# Fitting an antibody to a DUF86 protein

A glutamate on one of the target's helices lay just where two heavy-chain loops of the starting antibody met. Around it stretched a largely helical surface of acidic and hydrophobic side chains. The target was a DUF86 domain-containing protein from Caldicellulosiruptor, possibly one domain of it, and the binder was an antibody Fv.

The target sequence: MNEKYLEIVQKINELTSTMSEAFDHIMNVQIPQLRFEDSFYLLNDIIEAFFSISSALRVVQDEFDIESLQNTGNEFQERLSELLQMYKQPEAEKLLAKYQNEIMPVYEKWQRHLLSTINRYQA

The starting heavy and light chains: VH: QVQLVQSGAEVKKPGESVKVSCKASGYTFTRGNMHWVRQAPGQGLEWMGWINALIEVTQYNEKFKGRVTITADKSTSTAYMELSSLRSEDTAVYYCARSRKERTYWGQGTTVTVSS VL: DIQMTQSPSSLSASVGDRVTITCKASQNRYSHVAWYQQKPGKAPKLLISSAYNLASGVPSRFSGSGSGTDFTLTISSLQPEDFATYFCQQYGISLQTFGQGTKVEIK

A model of the two together, with the target as the first chain:
Amino acid sequence: MNEKYLEIVQKINELTSTMSEAFDHIMNVQIPQLRFEDSFYLLNDIIEAFFSISSALRVVQDEFDIESLQNTGNEFQERLSELLQMYKQPEAEKLLAKYQNEIMPVYEKWQRHLLSTINRYQA
Amino acid sequence: QVQLVQSGAEVKKPGESVKVSCKASGYTFTRGNMHWVRQAPGQGLEWMGWINALIEVTQYNEKFKGRVTITADKSTSTAYMELSSLRSEDTAVYYCARSRKERTYWGQGTTVTVSS
Amino acid sequence: DIQMTQSPSSLSASVGDRVTITCKASQNRYSHVAWYQQKPGKAPKLLISSAYNLASGVPSRFSGSGSGTDFTLTISSLQPEDFATYFCQQYGISLQTFGQGTKVEIK
């Protein structure tokens, strides 16, 4: 197994763990405390992490089937765009519902596809 | 290094439009939000809006309501700000700026002069 | 709209002086305030973010404090390169506003 491939897989695992922690913090701490600006900036970090993973996958795309992953990634990106629009007039109940009912299901679907794709080359 | 390079100075008449470009160099294009800020001669700084260039969501200062349009082209790593229906009070230096964590990068500024 | 009112609008000081600039927000901004330095003909340079966080490469003689509506930039010992105009900024999602600026001049 290529050492560069292993470094990229490790980076992706670290980024997704950080993204999951960030979503949890937004939903359980920041939004309930009406800390909308803080959650907006943490959401931007999540978006950056998502596109960093997408870029890393292109480096190793010969090693992975990324077509179906692009479909779930596009769905996740669409939900993130809708969420950013909601931050123009943030309301705690509407934001929490958007995160819990629409963002997290799509994120978790994308994350599961991603991890299953990259982890089949470990071991 | 991230570097923001803006288009050159413009001279316009009232009623015209101006479109200023801001090209990012380096591999880290569009991390964070891209902002546009202007400064009239001898005046303070005035925020015009931001774009998240990765997913192309924008926010504008209501003062410019309908006159400002901010766009981005990921393929050329370039952001744009267009200001329509120009007035003499729009004479200013226009800056693009990218803010991320503890770092802010500013373009060199673009002088726009609106004279009748 | 959220107003940011700086004071003083200008001041004269000598090298080595302690300089204090204040900024008042018309609404609670928590700690979402930044401070910038601008020299003539140049773009602004970030000094402080989140009211207290020193930006990378900024000398430790610069410090920020405050939360809510009252914010302060302090230069503990003014240096020749510190003669410039200083701006505070509140950075909200839907609106960002700058103070009018404080010009620091050599006495």
């Amino acid at each position: 197994m290529n050492e560069k491939y292993l470094e990229i897989v490790q980076k992706i695992n670290e980024l997704t763990s950080t993204m999951s922690e960030a979503f949890d913090h937004i939903m359980n701490v920041q939004i309930p405390q009406l800390r909308f600006e803080d959650s907006f900036y943490l959401l931007n970090d999540i978006i950056e992490a998502f596109f960093s993973i997408s870029s890393a996958l292109r480096v190793v795309q010969d090693e992975f089937d990324i077509e179906s992953l692009q479909n779930t990634g596009n769905e996740f990106q669409e939900r993130l765009s809708e969420l950013l629009q909601m931050y123009k007039q943030p309301e705690a109940e509407k934001l929490l519902a958007k995160y819990q009912n629409e963002i997290m299901p799509v994120y978790e679907k994308w994350q599961r596809h991603l991890l299953s794709t990259i982890n089949r080359y470990q071991a | 290094q991230v570097q923001l390079v803006q288009s050159g100075a413009e001279v316009k008449k009232p009623g015209e439009s101006v479109k200023v470009s801001c090209k990012a160099s380096g591999y880290t294009f569009t991390r964070g939000n891209m902002h546009w800020v202007r400064q009239a001669p001898g005046q303070g700084l005035e925020w015009m809006g931001w774009i998240n260039a990765l997913i192309e969501v924008t926010q504008y200062n209501e003062k410019f309501k309908g006159r400002v349009t901010i766009t981005a082209d990921k393929s050329t790593s370039t952001a744009y700000m267009e200001l329509s229906s120009l007035r003499s009070e729009d004479t200013a230096v226009y800056y693009c700026a990218r803010s991320r964590k503890e770092r802010t990068y500013w373009g060199q500024g673009t002088t726009v002069t609106v004279s009748s | 709209d959220i107003q940011m009112t700086q004071s003083p609008s200008s001041l004269s000081a000598s090298v080595g002086d302690r300089v204090t600039i204040t900024c008042k927000a018309s609404q609670n901004r928590y700690s979402h305030v930044a401070w910038y330095q601008q020299k003539p003909g140049k773009a602004p340079k970030l000094l402080i973010s989140s009211a207290y966080n020193l930006a990378s490469g900024v000398p430790s003689r610069f410090s920020g404090s405050g939360s809510g509506t009252d914010f302060t930039l302090t230069i503990s010992s003014l240096q020749p390169e510190d003669f410039a105009t200083y701006f505070c900024q509140q950075y909200g999602i839907s609106l960002q506003t700058f103070g009018q600026g404080t010009k620091v001049e050599i006495k």

Residues are numbered sequentially along each chain. Every structure and binding effect described here was predicted by computer, not measured.

That glutamate was target Glu48, approached by heavy Arg31, Gly32 and Arg100. Heavy CDR-H2 lay across target Ile47, Phe51 and Leu84, while the light chain reached target Glu37 and Asp38.

## 1. Heavy arginine 100 to lysine

If heavy arginine 100 were changed to lysine, binding would probably be much improved. In CDR-H3, the arginine had packed against target Glu48 and formed a salt bridge with it. Lysine bridged to both Glu48 and target Asp45, perhaps because its compact charged tip fitted between the acids. Heavy Leu54 also reached Glu48, while light Tyr91 lost a backbone hydrogen bond to target Tyr41. The lysine was kept.

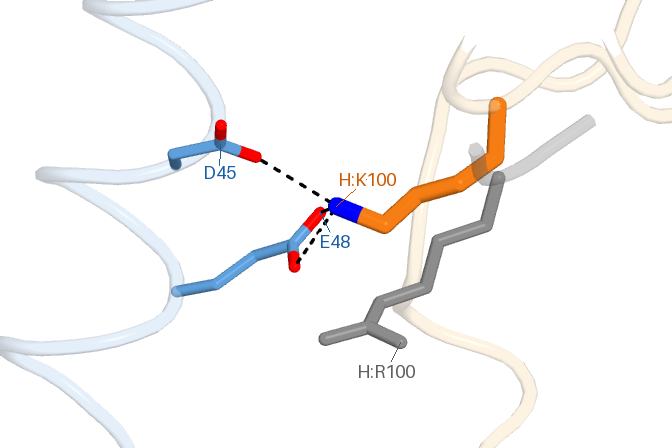
Heavy arginine 100 to lysine beside target Asp45 and Glu48, with the old side chain gray, the new one orange and target residues blue. The close-ups each come from a single predicted structure, whose polar contacts are dashed; a bond that most other predictions lack is treated as absent in the text.

## 2. Heavy glycine 32 to glutamate, heavy leucine 54 to isoleucine

In silico, this variant's affinity fell far below that of the best design so far. Heavy Gly32, in CDR-H1, had made a backbone hydrogen bond to target Glu48, but glutamate found no steady partner. Heavy Lys100 lost its bridge to Glu48 too, although light Tyr91 regained its bond. Isoleucine preserved the leucine's contacts. Repulsion between acids seemed the likelier cause, though neither mutation was tried alone. Both were dropped.

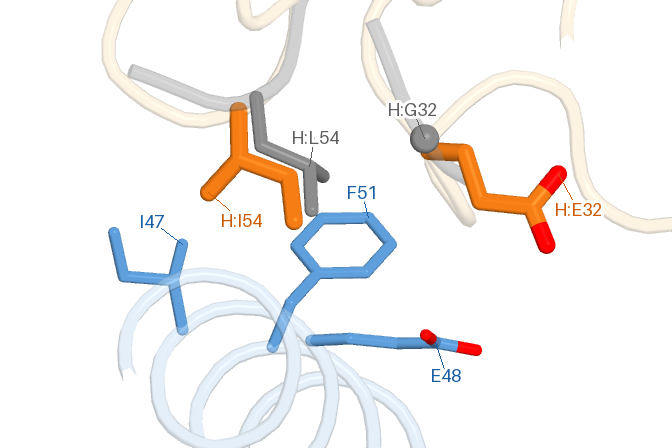
Heavy glycine 32 to glutamate and leucine 54 to isoleucine, with target Ile47, Glu48 and Phe51.

## 3. Light histidine 32 to tyrosine

This variant, modelled against the target, gained affinity. By this stage the CDR-L1 histidine only packed against target Glu37. Tyrosine lay against both Glu37 and target Asp38 and hydrogen-bonded to the latter, suggesting that its longer reach and hydroxyl suited the acidic pair. It was carried forward.

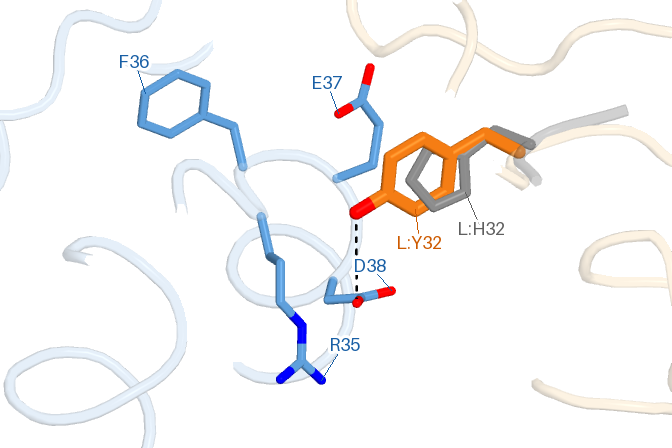
Light histidine 32 to tyrosine, near target Arg35, Phe36, Glu37 and Asp38.

## 4. Heavy asparagine 52 to threonine, light tyrosine 91 to lysine

With these two mutations, binding would probably be stronger. Heavy Asn52 had hydrogen-bonded to target Asn44 and rested on target Leu84, and light Tyr91, in CDR-L3, had leaned on target Tyr41. Both replacements merely grazed the target, although heavy Trp50 picked up target Lys88. The contacts hardly explained the gain; added positive charge near target Glu37 may have helped. Both mutations stayed.

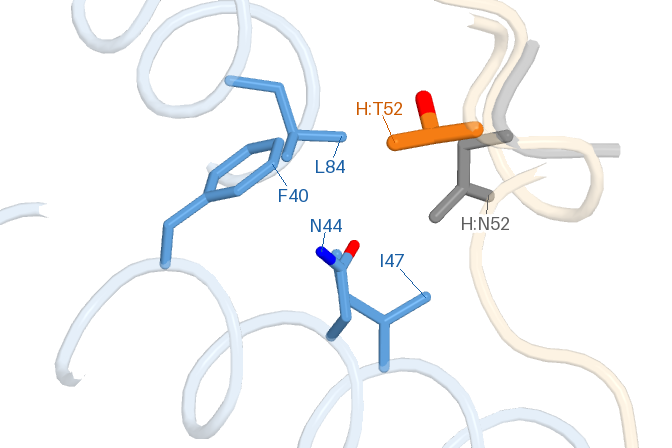
Heavy asparagine 52 to threonine, with target Phe40, Asn44, Ile47 and Leu84.

## 5. Heavy arginine 31 to lysine, heavy lysine 100 to arginine

The computed affinity of this variant declined relative to the best design so far. Heavy position 31 packed against target Glu48 with either side chain. Arginine at heavy 100 kept the bridge to Glu48 but missed target Asp45, echoing the first variant and pointing to that lost bridge as the cause. Neither mutation was retained.

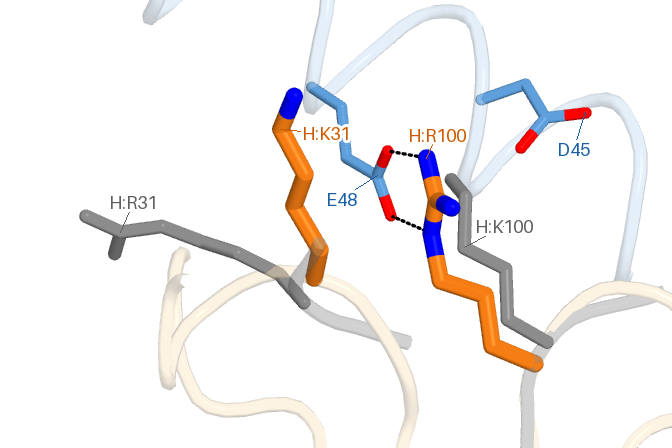
Heavy arginine 31 to lysine and lysine 100 to arginine, beside target Asp45 and Glu48.

## 6. Heavy valine 57 to isoleucine

Modelled against the target, the isoleucine variant lost affinity. Both side chains sat on target Leu84 and Gln85, so the extra carbon bought no new partner, and heavy Trp50 slipped away from target Lys88. This part of CDR-H2 may have had little room to spare. Valine stayed.

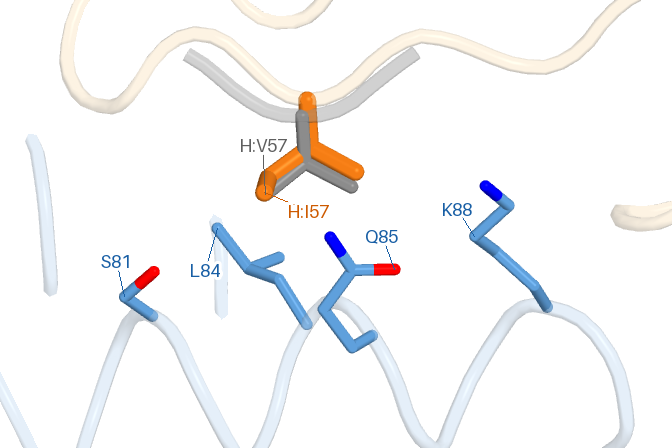
Heavy valine 57 to isoleucine, with target Ser81, Leu84, Gln85 and Lys88.

## 7. Heavy valine 57 to isoleucine, light tyrosine 32 to proline

If these mutations were combined, binding would probably be severely compromised. The complex could not be placed reliably, so the new contacts were unknown. Isoleucine alone had cost less, which implicated the proline: it could not supply tyrosine's hydrogen bond to target Asp38 and might have distorted the loop. Both were discarded.

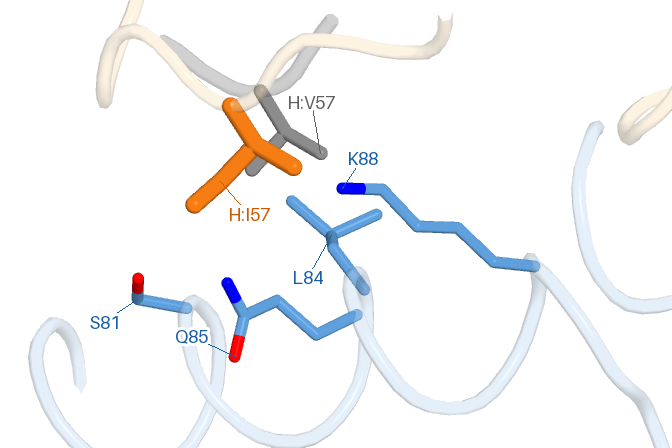
Heavy valine 57 to isoleucine, shown with target Ser81, Leu84, Gln85 and Lys88.

## 8. Heavy arginine 31 to lysine, heavy isoleucine 55 to leucine

In silico, this pair lowered affinity. Heavy position 31 again stayed on target Glu48. Heavy Ile55 had nestled among target Ile47, Phe51, Gln77, Leu80, Ser81 and Leu84, and leucine kept all but Ser81. Heavy Trp50 and light Ser94 also let go of target Lys88, and heavy Val57 of target Gln85. That wider loosening may have mattered, though neither mutation could be singled out. The pair was set aside.

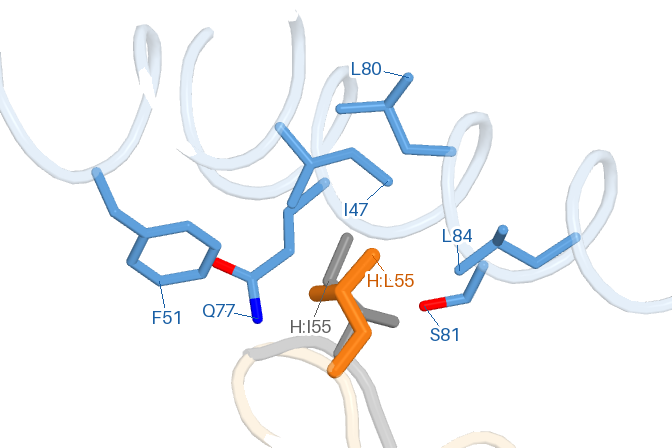
Heavy isoleucine 55 to leucine, among target Ile47, Phe51, Gln77, Leu80, Ser81 and Leu84.

## 9. Heavy arginine 31 to lysine, threonine 52 to asparagine, isoleucine 55 to leucine and threonine 58 to isoleucine

This variant, assessed against the target, showed a predicted gain in affinity. Heavy Lys31 still touched target Glu48. Heavy Leu55 gave up target Ser81 and Leu84, but the restored heavy Asn52 packed on Leu84, which threonine had only brushed. Heavy Ile58 preserved the backbone hydrogen bond to target Lys88, although heavy Trp50 lost contact there.

The mutations at 31 and 55 had just fared poorly together, so those at 52 and 58, singly or jointly, apparently tipped the balance. All four were adopted.

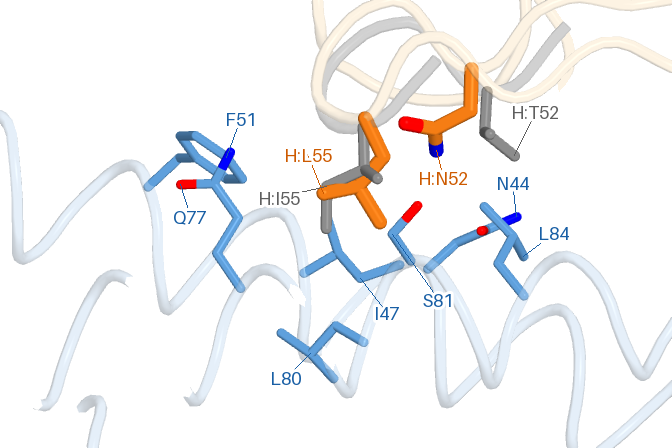
Heavy isoleucine 55 to leucine and threonine 52 to asparagine, with target Asn44, Ile47, Phe51, Leu80 and Leu84.

## 10. Light tyrosine 32 to phenylalanine

Were light tyrosine 32 replaced by phenylalanine, binding would probably be far weaker. No trustworthy arrangement of the complex emerged. Only the hydroxyl had been removed, which suggested that the hydrogen bond to target Asp38 mattered and that a bare ring suited these acids poorly. Tyrosine remained.

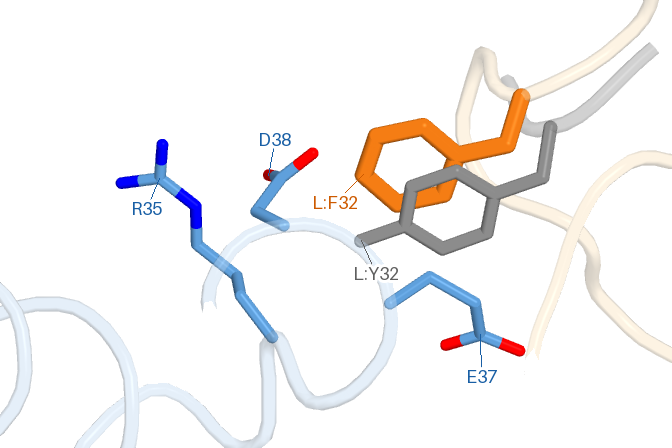
Light tyrosine 32 to phenylalanine, laid onto the earlier design's pose beside target Arg35, Glu37 and Asp38.

## 11. Heavy leucine 55 to tyrosine and valine 57 to leucine, light arginine 29 to asparagine and isoleucine 93 to aspartate

The modelled affinity dropped far below that of the best design so far, and the antibody shifted. Heavy Tyr55 left the patch around target Phe51 for target Phe40, Asn44 and Leu84, while heavy Leu57 slid toward target Tyr87 and Lys88. Light position 29 lost its salt bridge to target Glu37, and light position 93 its packing on target Phe36, Glu37, Phe40 and Tyr87.

New polar contacts from heavy Lys31 and Asn33 evidently did not compensate. Blame could not be assigned to any one mutation, and none was kept.

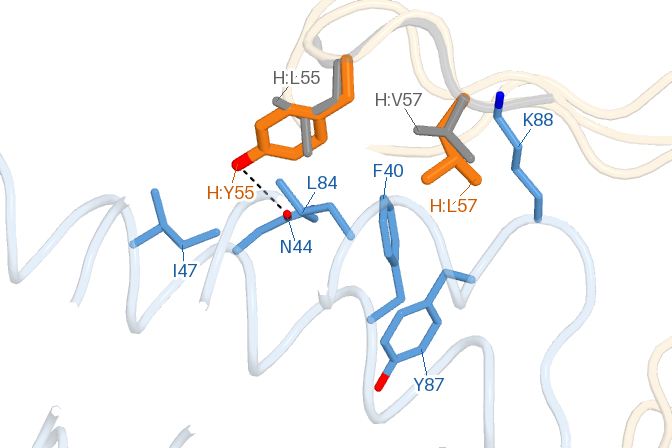
Heavy leucine 55 to tyrosine and valine 57 to leucine, with the old binder laid onto the new pose near target Phe40, Asn44, Leu84, Tyr87 and Lys88.

## 12. Heavy glutamine 59 to arginine

Set against the target, this variant showed a computed loss in affinity. Both CDR-H2 side chains packed against target Lys88, and heavy Leu55 even regained target Leu84. Contacts alone did not explain the loss, but a positive charge beside a lysine was a plausible cost. Glutamine stayed.

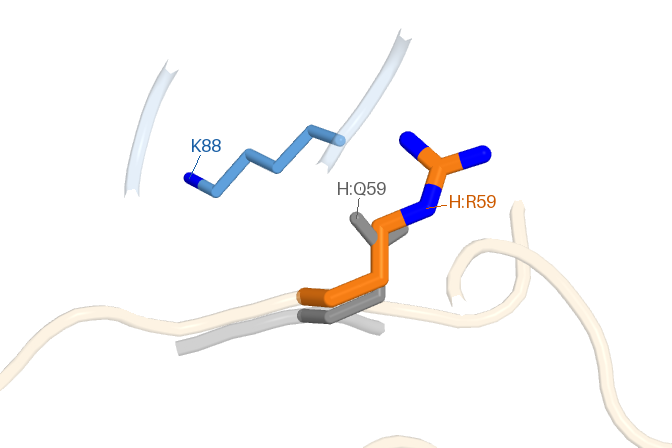
Heavy glutamine 59 to arginine, next to target Lys88.

## 13. Light glycine 92 to alanine

If light glycine 92 became alanine, binding would probably be about the same. Either CDR-L3 residue only skimmed target Glu37. Light Ser94 lost its hydrogen bond to the backbone of target Lys88, with little apparent cost. Glycine was retained.

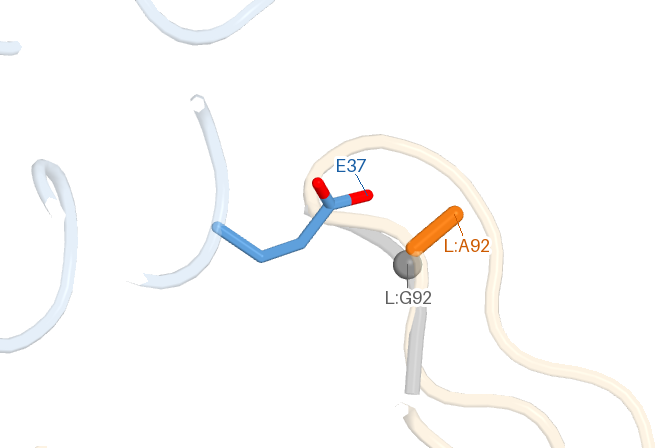
Light glycine 92 to alanine, near target Glu37.

## 14. Heavy leucine 54 to aspartate

In silico, the aspartate variant's affinity fell sharply. Leucine had covered target Ile47, Glu48 and Phe51. The antibody now adopted a different pose, with the aspartate barely reaching target Lys11. An acid was presumably unwelcome against hydrophobic residues and beside a glutamate. Leucine stayed.

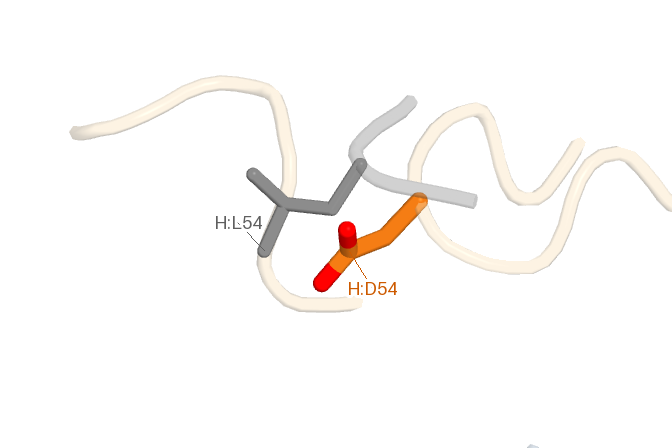
Heavy leucine 54 to aspartate, with the old binder laid onto the new pose and no target residue close enough to draw.

## What this target wants

The best design overall was variant 9, predicted to bind far better than the start, with a confidently modelled interface. It carried the new residues heavy Lys31, Leu55, Ile58 and Lys100, and light Tyr32 and Lys91.

Its sequence: VH: QVQLVQSGAEVKKPGESVKVSCKASGYTFTKGNMHWVRQAPGQGLEWMGWINALLEVIQYNEKFKGRVTITADKSTSTAYMELSSLRSEDTAVYYCARSKKERTYWGQGTTVTVSS VL: DIQMTQSPSSLSASVGDRVTITCKASQNRYSYVAWYQQKPGKAPKLLISSAYNLASGVPSRFSGSGSGTDFTLTISSLQPEDFATYFCQQKGISLQTFGQGTKVEIK

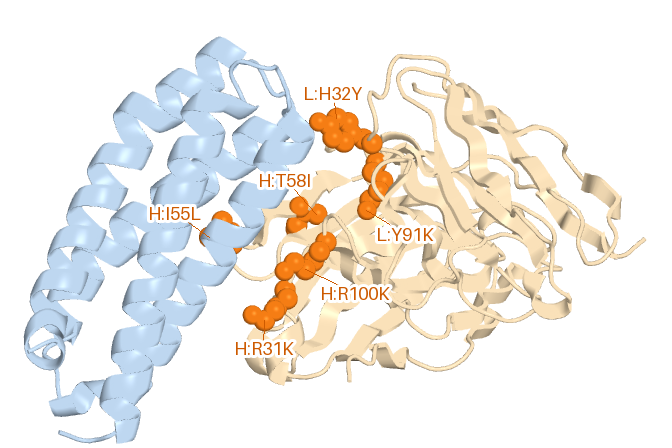
The final complex, with the target pale blue, the binder pale orange and side chains that differ from the start as orange spheres.

At the target's acids, the predictions favored positive charges and hydrogen-bond donors. Lysine at heavy 100 spanned target Asp45 and Glu48, and heavy Gly32 offered its backbone to Glu48. Tyrosine at light 32 bonded to target Asp38. Heavy Lys101 and light Arg29, neither tested alone, formed salt bridges to Asp38 and target Glu37, respectively.

On the hydrophobic surface, the models favored aliphatic side chains: leucines at heavy 54 and 55 around target Ile47 and Phe51, valine at heavy 57 on target Leu84, and isoleucine at light 93 against target Phe36, Phe40 and Tyr87. Beside target Lys88, they preferred neutral glutamine at heavy 59.

The predictions argued against acids near target Glu48, extra bulk at heavy 57, positive charge beside target Lys88, and losing the hydroxyl at light 32.